Editing a nanobody against an enamine/imine deaminase

The target is an enamine/imine deaminase from Alphaproteobacteria: MSDITRIATGQRMSQAVVHGSTIYLAGQVGTPGTSVTEQTQEILDKVDSLLEQTGSDKTRILSATIWMASMDDFADMNAVWDAWVPEGHAPARATGESALATPKHLVEVIIIAAKA

The starting binder is a nanobody, numbered sequentially along its chain: QVQLVESGGGLVQAGGSLRLSCAASGSISSIAFMGWYRQAPGKQRELVAAILSDGDTNYADSVKGRFTISRDNAKNTVYLQMNSLKPGDTAVYYCNLLDIKDDFLSIYWGQGTQVTVSS

Folding the sequences together gives this model.
Amino acid sequence: MSDITRIATGQRMSQAVVHGSTIYLAGQVGTPGTSVTEQTQEILDKVDSLLEQTGSDKTRILSATIWMASMDDFADMNAVWDAWVPEGHAPARATGESALATPKHLVEVIIIAAKA
Amino acid sequence: QVQLVESGGGLVQAGGSLRLSCAASGSISSIAFMGWYRQAPGKQRELVAAILSDGDTNYADSVKGRFTISRDNAKNTVYLQMNSLKPGDTAVYYCNLLDIKDDFLSIYWGQGTQVTVSS
Repeated sequence: MSDITRIATGQRMSQAVVHGSTIYLAGQVGTPGTSVTEQTQEILDKVDSLLEQTGSDKTRILSATIWMASMDDFADMNAVWDAWVPEGHAPARATGESALATPKHLVEVIIIAAKA
Repeated sequence: QVQLVESGGGLVQAGGSLRLSCAASGSISSIAFMGWYRQAPGKQRELVAAILSDGDTNYADSVKGRFTISRDNAKNTVYLQMNSLKPGDTAVYYCNLLDIKDDFLSIYWGQGTQVTVSS
């Protein structure tokens, strides 16, 4: 029996993959054309829902990789992130600049978490 | 866009039952999750129950054995049967839906329905 569970699987990707006690979320993006603040909040709301509905939560995030279309937006993204991250439970985080799927996507967040 | 309409909340005495409904309408593509969250005043929102696209369910420990989530796929409606209610179940209950179109995940929330459990 496979110990891999795939959730919301399309032809190219799954929104979440669970292997053992580890959850891998697909990279999350916001609504293109909104501000980086709005995109980041939308992304973190999606991350909360995906983790909670798969048996986890944001206190159990292991790794966060953040791709920014421009590092000029770093402070605005961090303002949203810092308000969201639970005290004492910050994940291992890396942030860098990368072209995203379209020019109007400003931020993408890639989460690995531990299942509860 | 997608609209979520909750119903079935109200005031009930401890030990009683309520059934919440959430009907989804609009341009729904492929529902990944539907679920119920709750938020009491001054507290963080918490997941109560979720039903995944394959029918698997997930429950908060505090409601296991008392609450049951179910879904009518023909009506795009999710239900929460709440039995053996306790004062600690008092909260605004929110319906949540995650929809997928072209690998893009969209999140939708209802406006909430109040559940009050008196002792």

Every structure here is computed, and every effect comes from comparing predictions rather than from measurement.

Q: Is A50N+L52F predicted to give the target a stronger partner than the parent sequence, meaning the best design so far?

A: No, a weaker one, so the parent sequence stays. In the binder's CDR2, Ala50 rests against the target's Gln53, and Leu52 against its Ile7. Both replacements are larger and may crowd these contacts, but the mutant cannot be placed reliably, so the cause is uncertain.

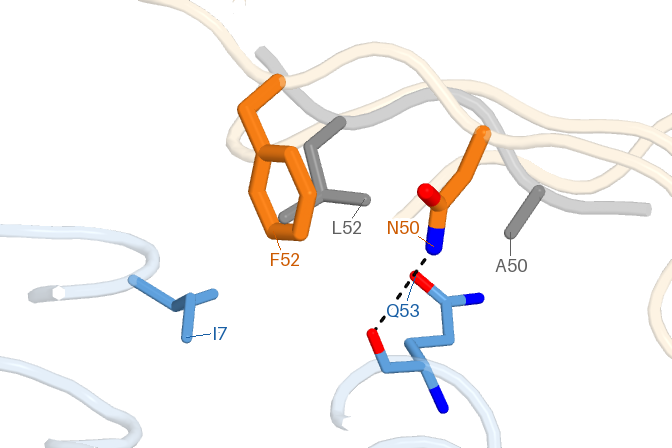
A50N+L52F beside the target's Ile7 and Gln53, with old side chains gray, new ones orange and target residues blue. Only one of the repeated predictions is pictured each time, with dashes for its possible hydrogen bonds; the text goes by what most predictions agree on, which may be fewer bonds.

Q: If L98Q+L105A were made, would predicted binding suffer?

A: Yes, severely. Both leucines belong to the binder's CDR3 and meet the target's Leu50. Leu98 also touches the target's Ser49, and Leu105 its Gln15 and Lys46. No dependable complex emerges, plausibly because a polar glutamine and a small alanine dismantle a shared hydrophobic patch.

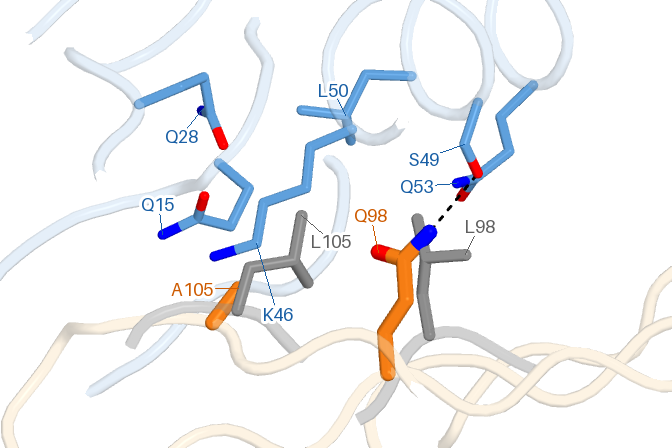
L98Q+L105A with the target's Gln15, Lys46, Ser49 and Leu50.

Q: How does modelled binding shift, if at all, with D103I+F104V?

A: It shifts far downward. In the binder's CDR3, Asp103 lies against the target's Met13 and forms a backbone hydrogen bond with its Gln15, while Phe104 covers the target's Val29 and Gly30. The mutant's placement is uncertain. Adjacent beta-branched residues might distort the loop, and valine offers less surface than phenylalanine.

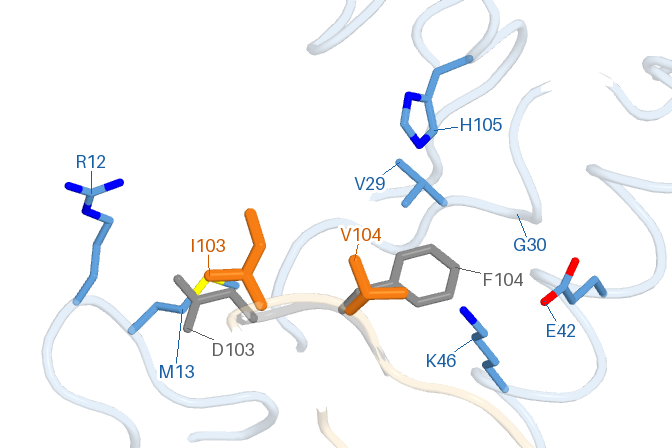
D103I+F104V near the target's Met13, Val29 and Gly30.

Q: Is A50F+I100V expected to weaken the interaction?

A: Yes, it weakens it. The binder's Phe50 only grazes the target's Gln53, and Val100 in CDR3 loosens isoleucine's contact with the target's Ala8 and Gln15. Despite a new salt bridge from binder Arg45 to target Glu52, the binder's Phe33 leaves the target's Ile7, Leu50 and Thr54. The bulky ring at 50 may disturb this hydrophobic seating.

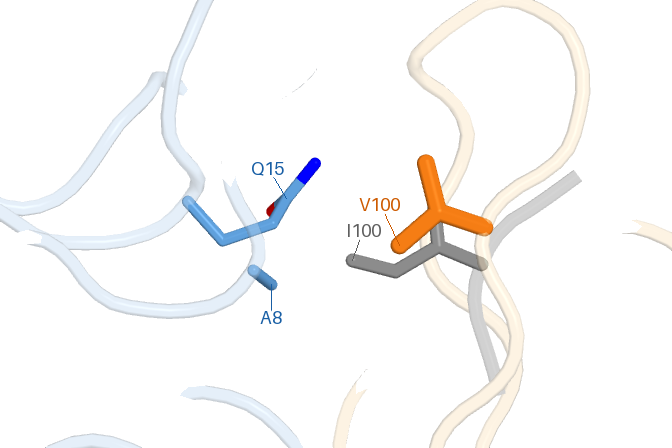
I100V beside the target's Ala8 and Gln15.

Q: With N58Y+I100V, would the predicted complex be more or less stable?

A: Much less stable, with no trustworthy arrangement to inspect. The binder's Asn58, in CDR2, hydrogen-bonds to the backbone of the target's Gln53, which a long tyrosine probably cannot do from the same spot. Valine again shortens binder position 100, so either edit could contribute.

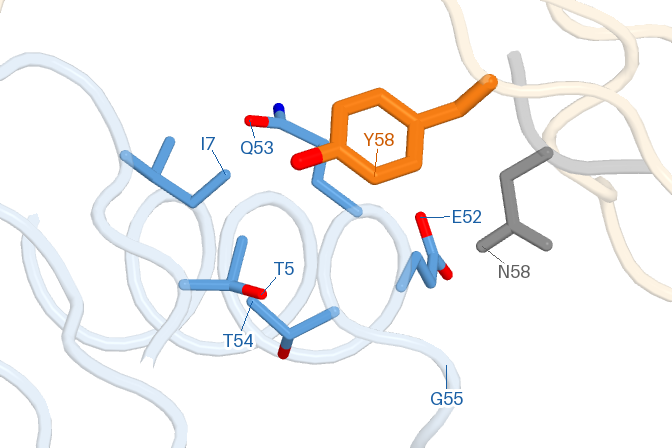
N58Y near the target's Glu52, Gln53 and Thr54.

Q: Does F33L+N58D give the target a stronger predicted partner?

A: No, a far weaker one, whose position is unresolved. The binder's Phe33, in CDR1, spans the target's Ile7, Leu50, Gln53 and Thr54, and leucine likely covers less. At binder position 58, aspartate lacks the amide that can donate a hydrogen bond to the target's backbone.

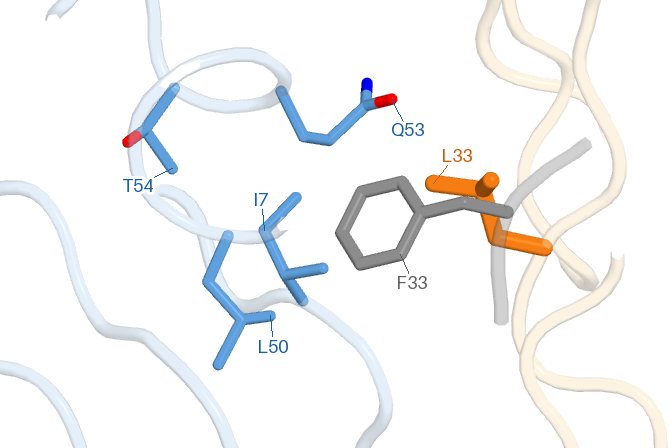
F33L among the target's Ile7, Leu50, Gln53 and Thr54.

Q: If I100H+I107L were made, would modelled binding suffer?

A: No, it would improve, and this mutant becomes the parent sequence. The binder's His100 keeps contact with the target's Ala8 but not Gln15, and Leu107 in CDR3 lies along the target's Asp45 and Lys46 as isoleucine did. The gain may be indirect: binder Asn96 adds a hydrogen bond to target Ser49, and binder Asp103 a salt bridge to target Arg12.

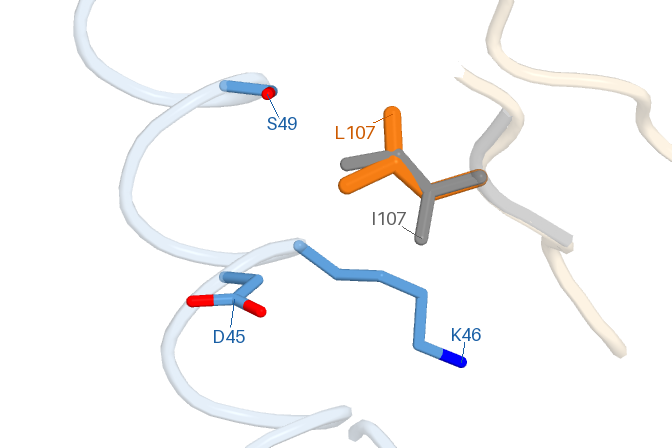
I107L beside the target's Asp45, Lys46 and Ser49.

Q: Which way does N96L+H100V move predicted binding, if at all?

A: Sharply downward. The binder's Asn96, in CDR3, hydrogen-bonds to the target's Ser49 and Gln53, which a leucine side chain cannot do. Val100 only brushes the target's Ala8 and Gln15. Binder Asn58 also loses its bond to target Gln53, and binder Leu98 leaves target Leu50, suggesting a general loosening along the helix.

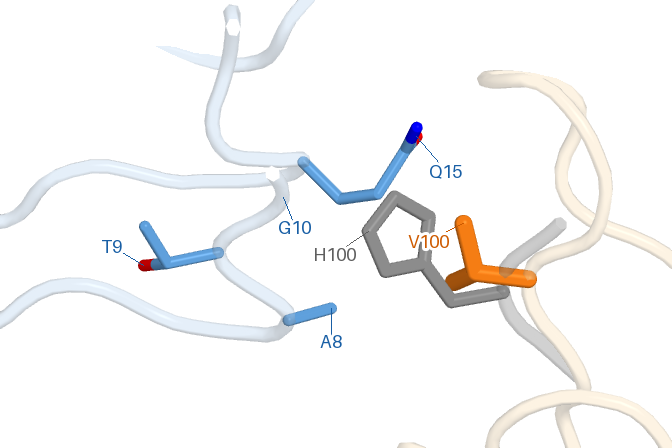
H100V near the target's Ala8 and Gln15.

Q: Does L98M+L107K weaken the computed interaction?

A: Yes, greatly. The binder's Lys107 gains a salt bridge to the target's Asp45 and a hydrogen bond to its Ser49, but gives up contact with its Lys46. Binder Met98 no longer reaches target Leu50, and binder Asn96 loses target Ser49. The new charge pair apparently cannot repay these losses.

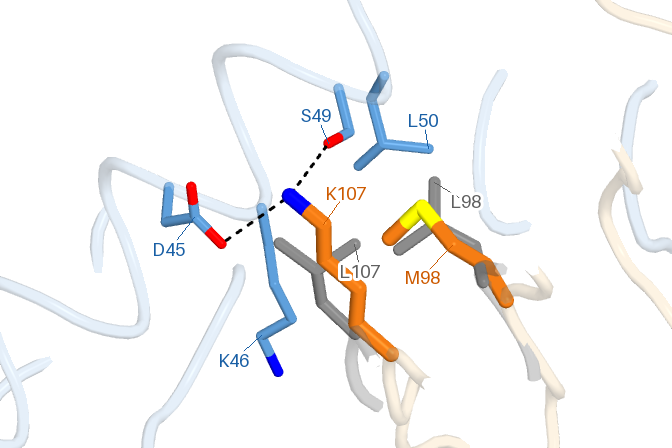
L98M+L107K with the target's Asp45, Lys46, Ser49 and Leu50.

Q: If H100F+L105Y went in, would the modelled complex be more or less stable?

A: Far less stable. The binder's Phe100 finds no lasting contact where histidine met the target's Ala8. Tyr105 hydrogen-bonds to the backbone of that alanine, but both it and binder Leu98 lose the target's Leu50. The larger rings may pull CDR3 off this hydrophobic spot.

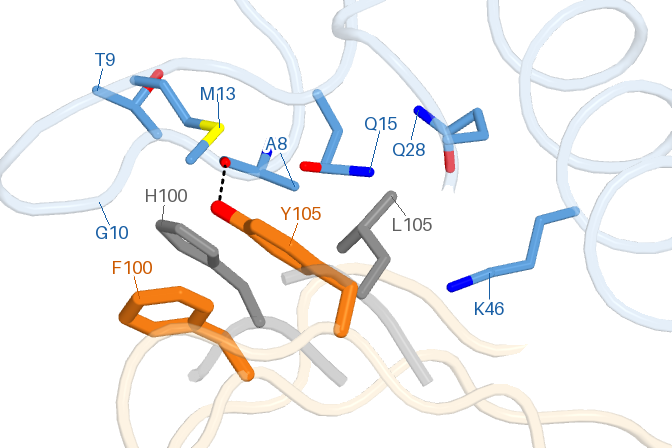
H100F+L105Y near the target's Ala8, Gln15 and Lys46.

Q: Is L52H+H100N expected to give the target a stronger partner?

A: Yes, a stronger one, and both edits join the parent sequence. The binder's His52 keeps leucine's contact with the target's Ile7 and adds a hydrogen bond to the backbone of its Gln53, as binder Asn58 loses one. Asn100 trades contact with the target's Ala8 for a hydrogen bond to its Gln15. These polar matches seem to outweigh losing the salt bridge to target Arg12.

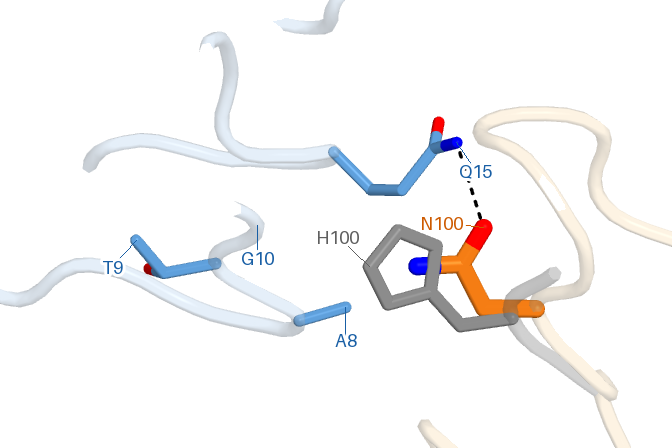
H100N beside the target's Ala8 and Gln15.

Q: Would L98V+N100H make predicted binding suffer?

A: Yes, badly. The binder's shorter Val98 loses the target's Leu50 and only skims its Ser49 and Gln53. His100 exchanges the bond to target Gln15 for one to the backbone of target Ala8. Histidine served in an earlier parent sequence, which casts suspicion on valine, although neither edit is isolated.

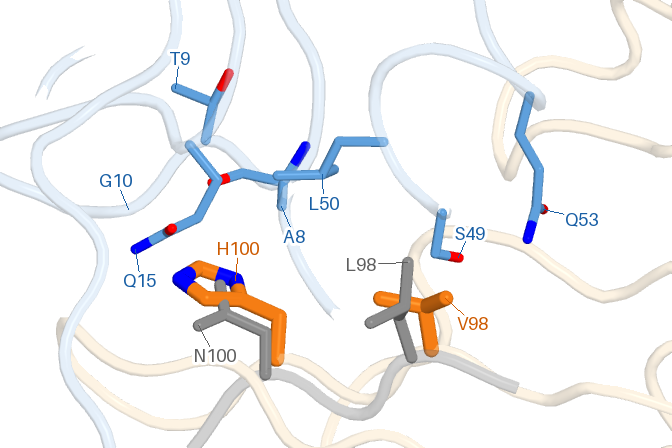
L98V+N100H with the target's Ala8, Gln15, Ser49 and Leu50.

Q: How does computed binding shift with F104Y+L105T?

A: It falls steeply, and the binder sits differently. Its Tyr104 moves from the target's Val29 and Gly30 to Pro32. Thr105 adds a hydrogen bond to the target's Lys46, but neither it nor binder Leu98 touches target Leu50. Binder Tyr37 also loses its bond to target Glu52. A small polar residue at 105 probably anchors the loop poorly.

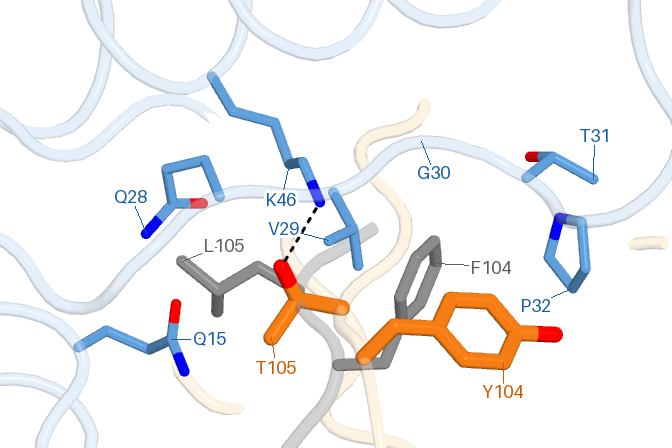
F104Y+L105T near the target's Val29, Gly30, Pro32 and Lys46.

Q: Is A32G+L98I predicted to weaken the interaction?

A: Yes, by a large margin, which the contacts do not readily explain. The binder's Ile98 still meets the target's Ser49 and Leu50, and Gly32 in CDR1 is as peripheral to target Ala8 as alanine was. Binder Asn96 loses its bond to target Ser49, but other bonds appear. Glycine's flexibility or isoleucine's branching could be responsible.

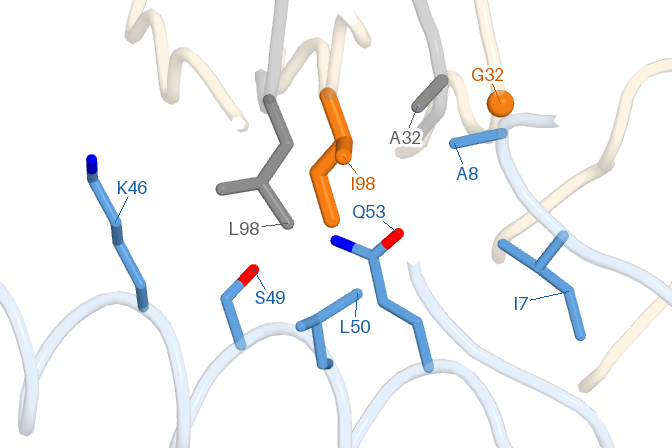
A32G+L98I with the target's Ile7, Ala8, Ser49 and Leu50.

Q: Would S53D+F104P leave the predicted complex more or less stable?

A: Less stable. The binder's Asp53, in CDR2, contacts the target's Ala8 more fully than serine did, but Pro104 keeps only a faint touch on target Val29. The binder's Asn100 and Asp103 both lose their hydrogen bonds to target Gln15, suggesting that proline's constrained backbone reshapes CDR3.

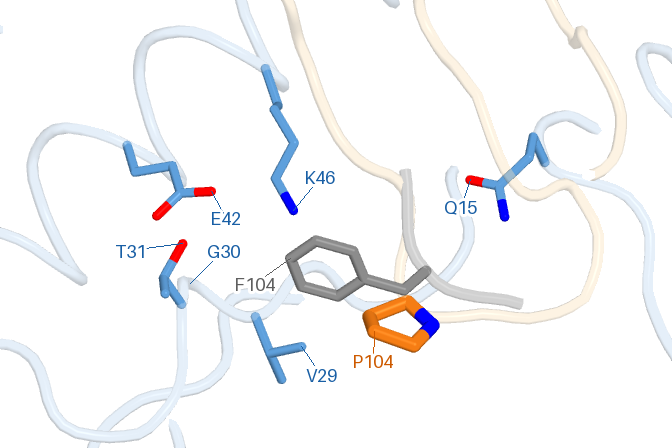
F104P near the target's Gln15, Val29 and Gly30.

Q: Does N100S+F104Y give the target a stronger modelled partner?

A: No, a weaker one. The binder's Tyr104 keeps the target's Val29 and Gly30, adding hydrogen bonds to its Glu42 and the backbone of its Gly30 and Thr31. Binder Ser100, however, seems too short to hold target Gln15 and makes no persistent contact. More hydrogen bonds need not help, since polar groups must shed water to form them.

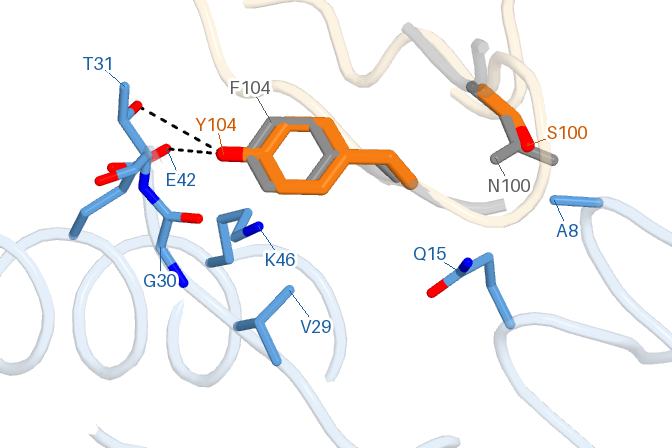
N100S+F104Y with the target's Gln15, Val29, Gly30, Thr31 and Glu42.

Q: If M34S+S106D were made, would predicted binding suffer?

A: No, it would improve, and the parent sequence takes both edits. In the binder's CDR1, Met34 hardly meets the target's Gln53, whereas Ser34 hydrogen-bonds to it through its own backbone. Binder Asn58 regains its bond to that glutamine's backbone, and binder Phe33 shifts toward target Gln15. In CDR3, Asp106 replaces a serine without steady contacts and sits near the like-charged target Glu42, so the benefit more plausibly comes from CDR1 resettling.

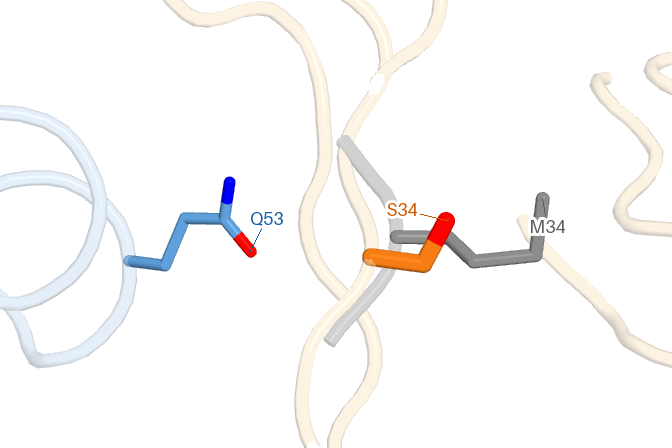
M34S beside the target's Gln53.

Q: What shift in modelled binding, if any, comes with H52E+L98M?

A: A large one downward, leaving no credible placement. The binder's His52 touches the target's Ile7 and bonds to the backbone of its Gln53. Glutamate cannot donate that bond and would put charge beside a hydrophobic residue. Binder Leu98, now against the target's Lys46 and Leu50, may also fit better than flexible methionine.

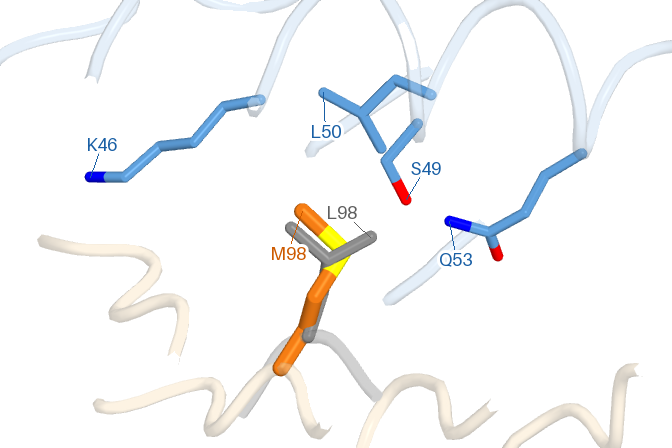
L98M near the target's Lys46, Ser49, Leu50 and Gln53.

Q: Is F33V+L105Y expected to weaken the interaction?

A: Yes, greatly. The binder's Val33 touches only the target's Gln53, abandoning its Ile7, Gln15 and Leu50. Tyr105 reaches target Met13 but also leaves target Leu50. Binder Ser34 and His52 lose their bonds to target Gln53, so the hydrophobic contacts may help hold the polar ones in place.

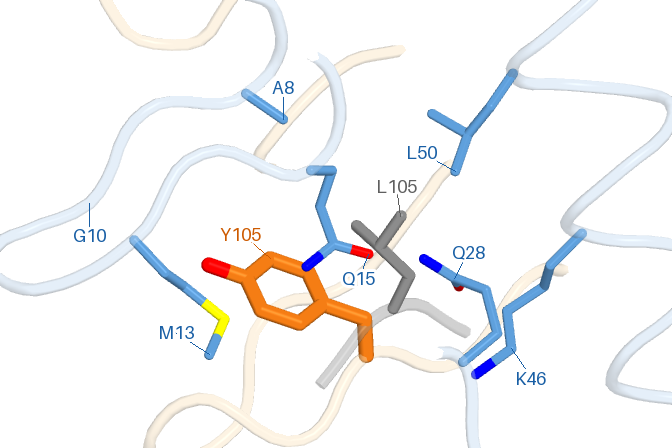
L105Y near the target's Met13, Gln15, Lys46 and Leu50.

The best design carries M34S+L52H+I100N+S106D+I107L. It is predicted to bind far better than the starting nanobody, with a confidently modelled interface: QVQLVESGGGLVQAGGSLRLSCAASGSISSIAFSGWYRQAPGKQRELVAAIHSDGDTNYADSVKGRFTISRDNAKNTVYLQMNSLKPGDTAVYYCNLLDNKDDFLDLYWGQGTQVTVSS

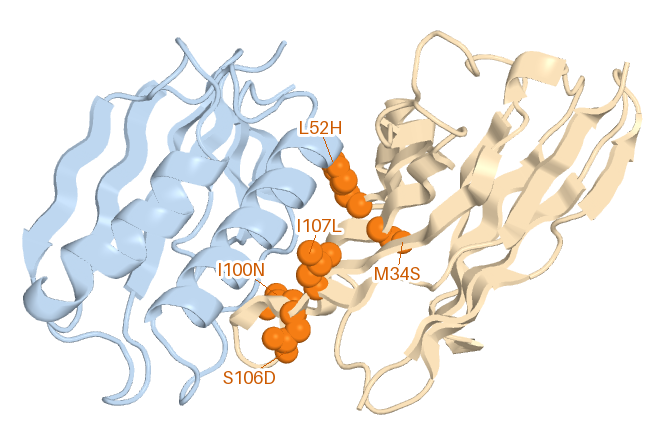
The whole final complex, with the target pale blue, the binder pale orange and side chains that differ from the start as orange spheres.

The predictions favor a hydrophobic core around the target's Leu50, supplied by the binder's Phe33, Leu98 and Leu105. Every mutant altering one of these fares far worse, though always with a second edit present. They also favor Phe104 against the target's Val29 and Leu107 along its Asp45 and Lys46.

Around that core, the predictions favor well-placed hydrogen-bonding groups. The target's Gln53 engages the binder's Tyr37, His52, Asn58, Asn96 and the backbone of Ser34, with a small Ala50 alongside. The target's Gln15 pairs with binder Asn100 and the backbone of binder Asp103.

The predictions argue against resizing the core side chains, adding bulk at binder positions 50 or 58, removing hydrogen-bond donors at 58 or 96, and placing glutamate at 52 or proline at 104. Above all, they disfavor gaining a salt bridge or hydrogen bond at the cost of contact with the target's Leu50.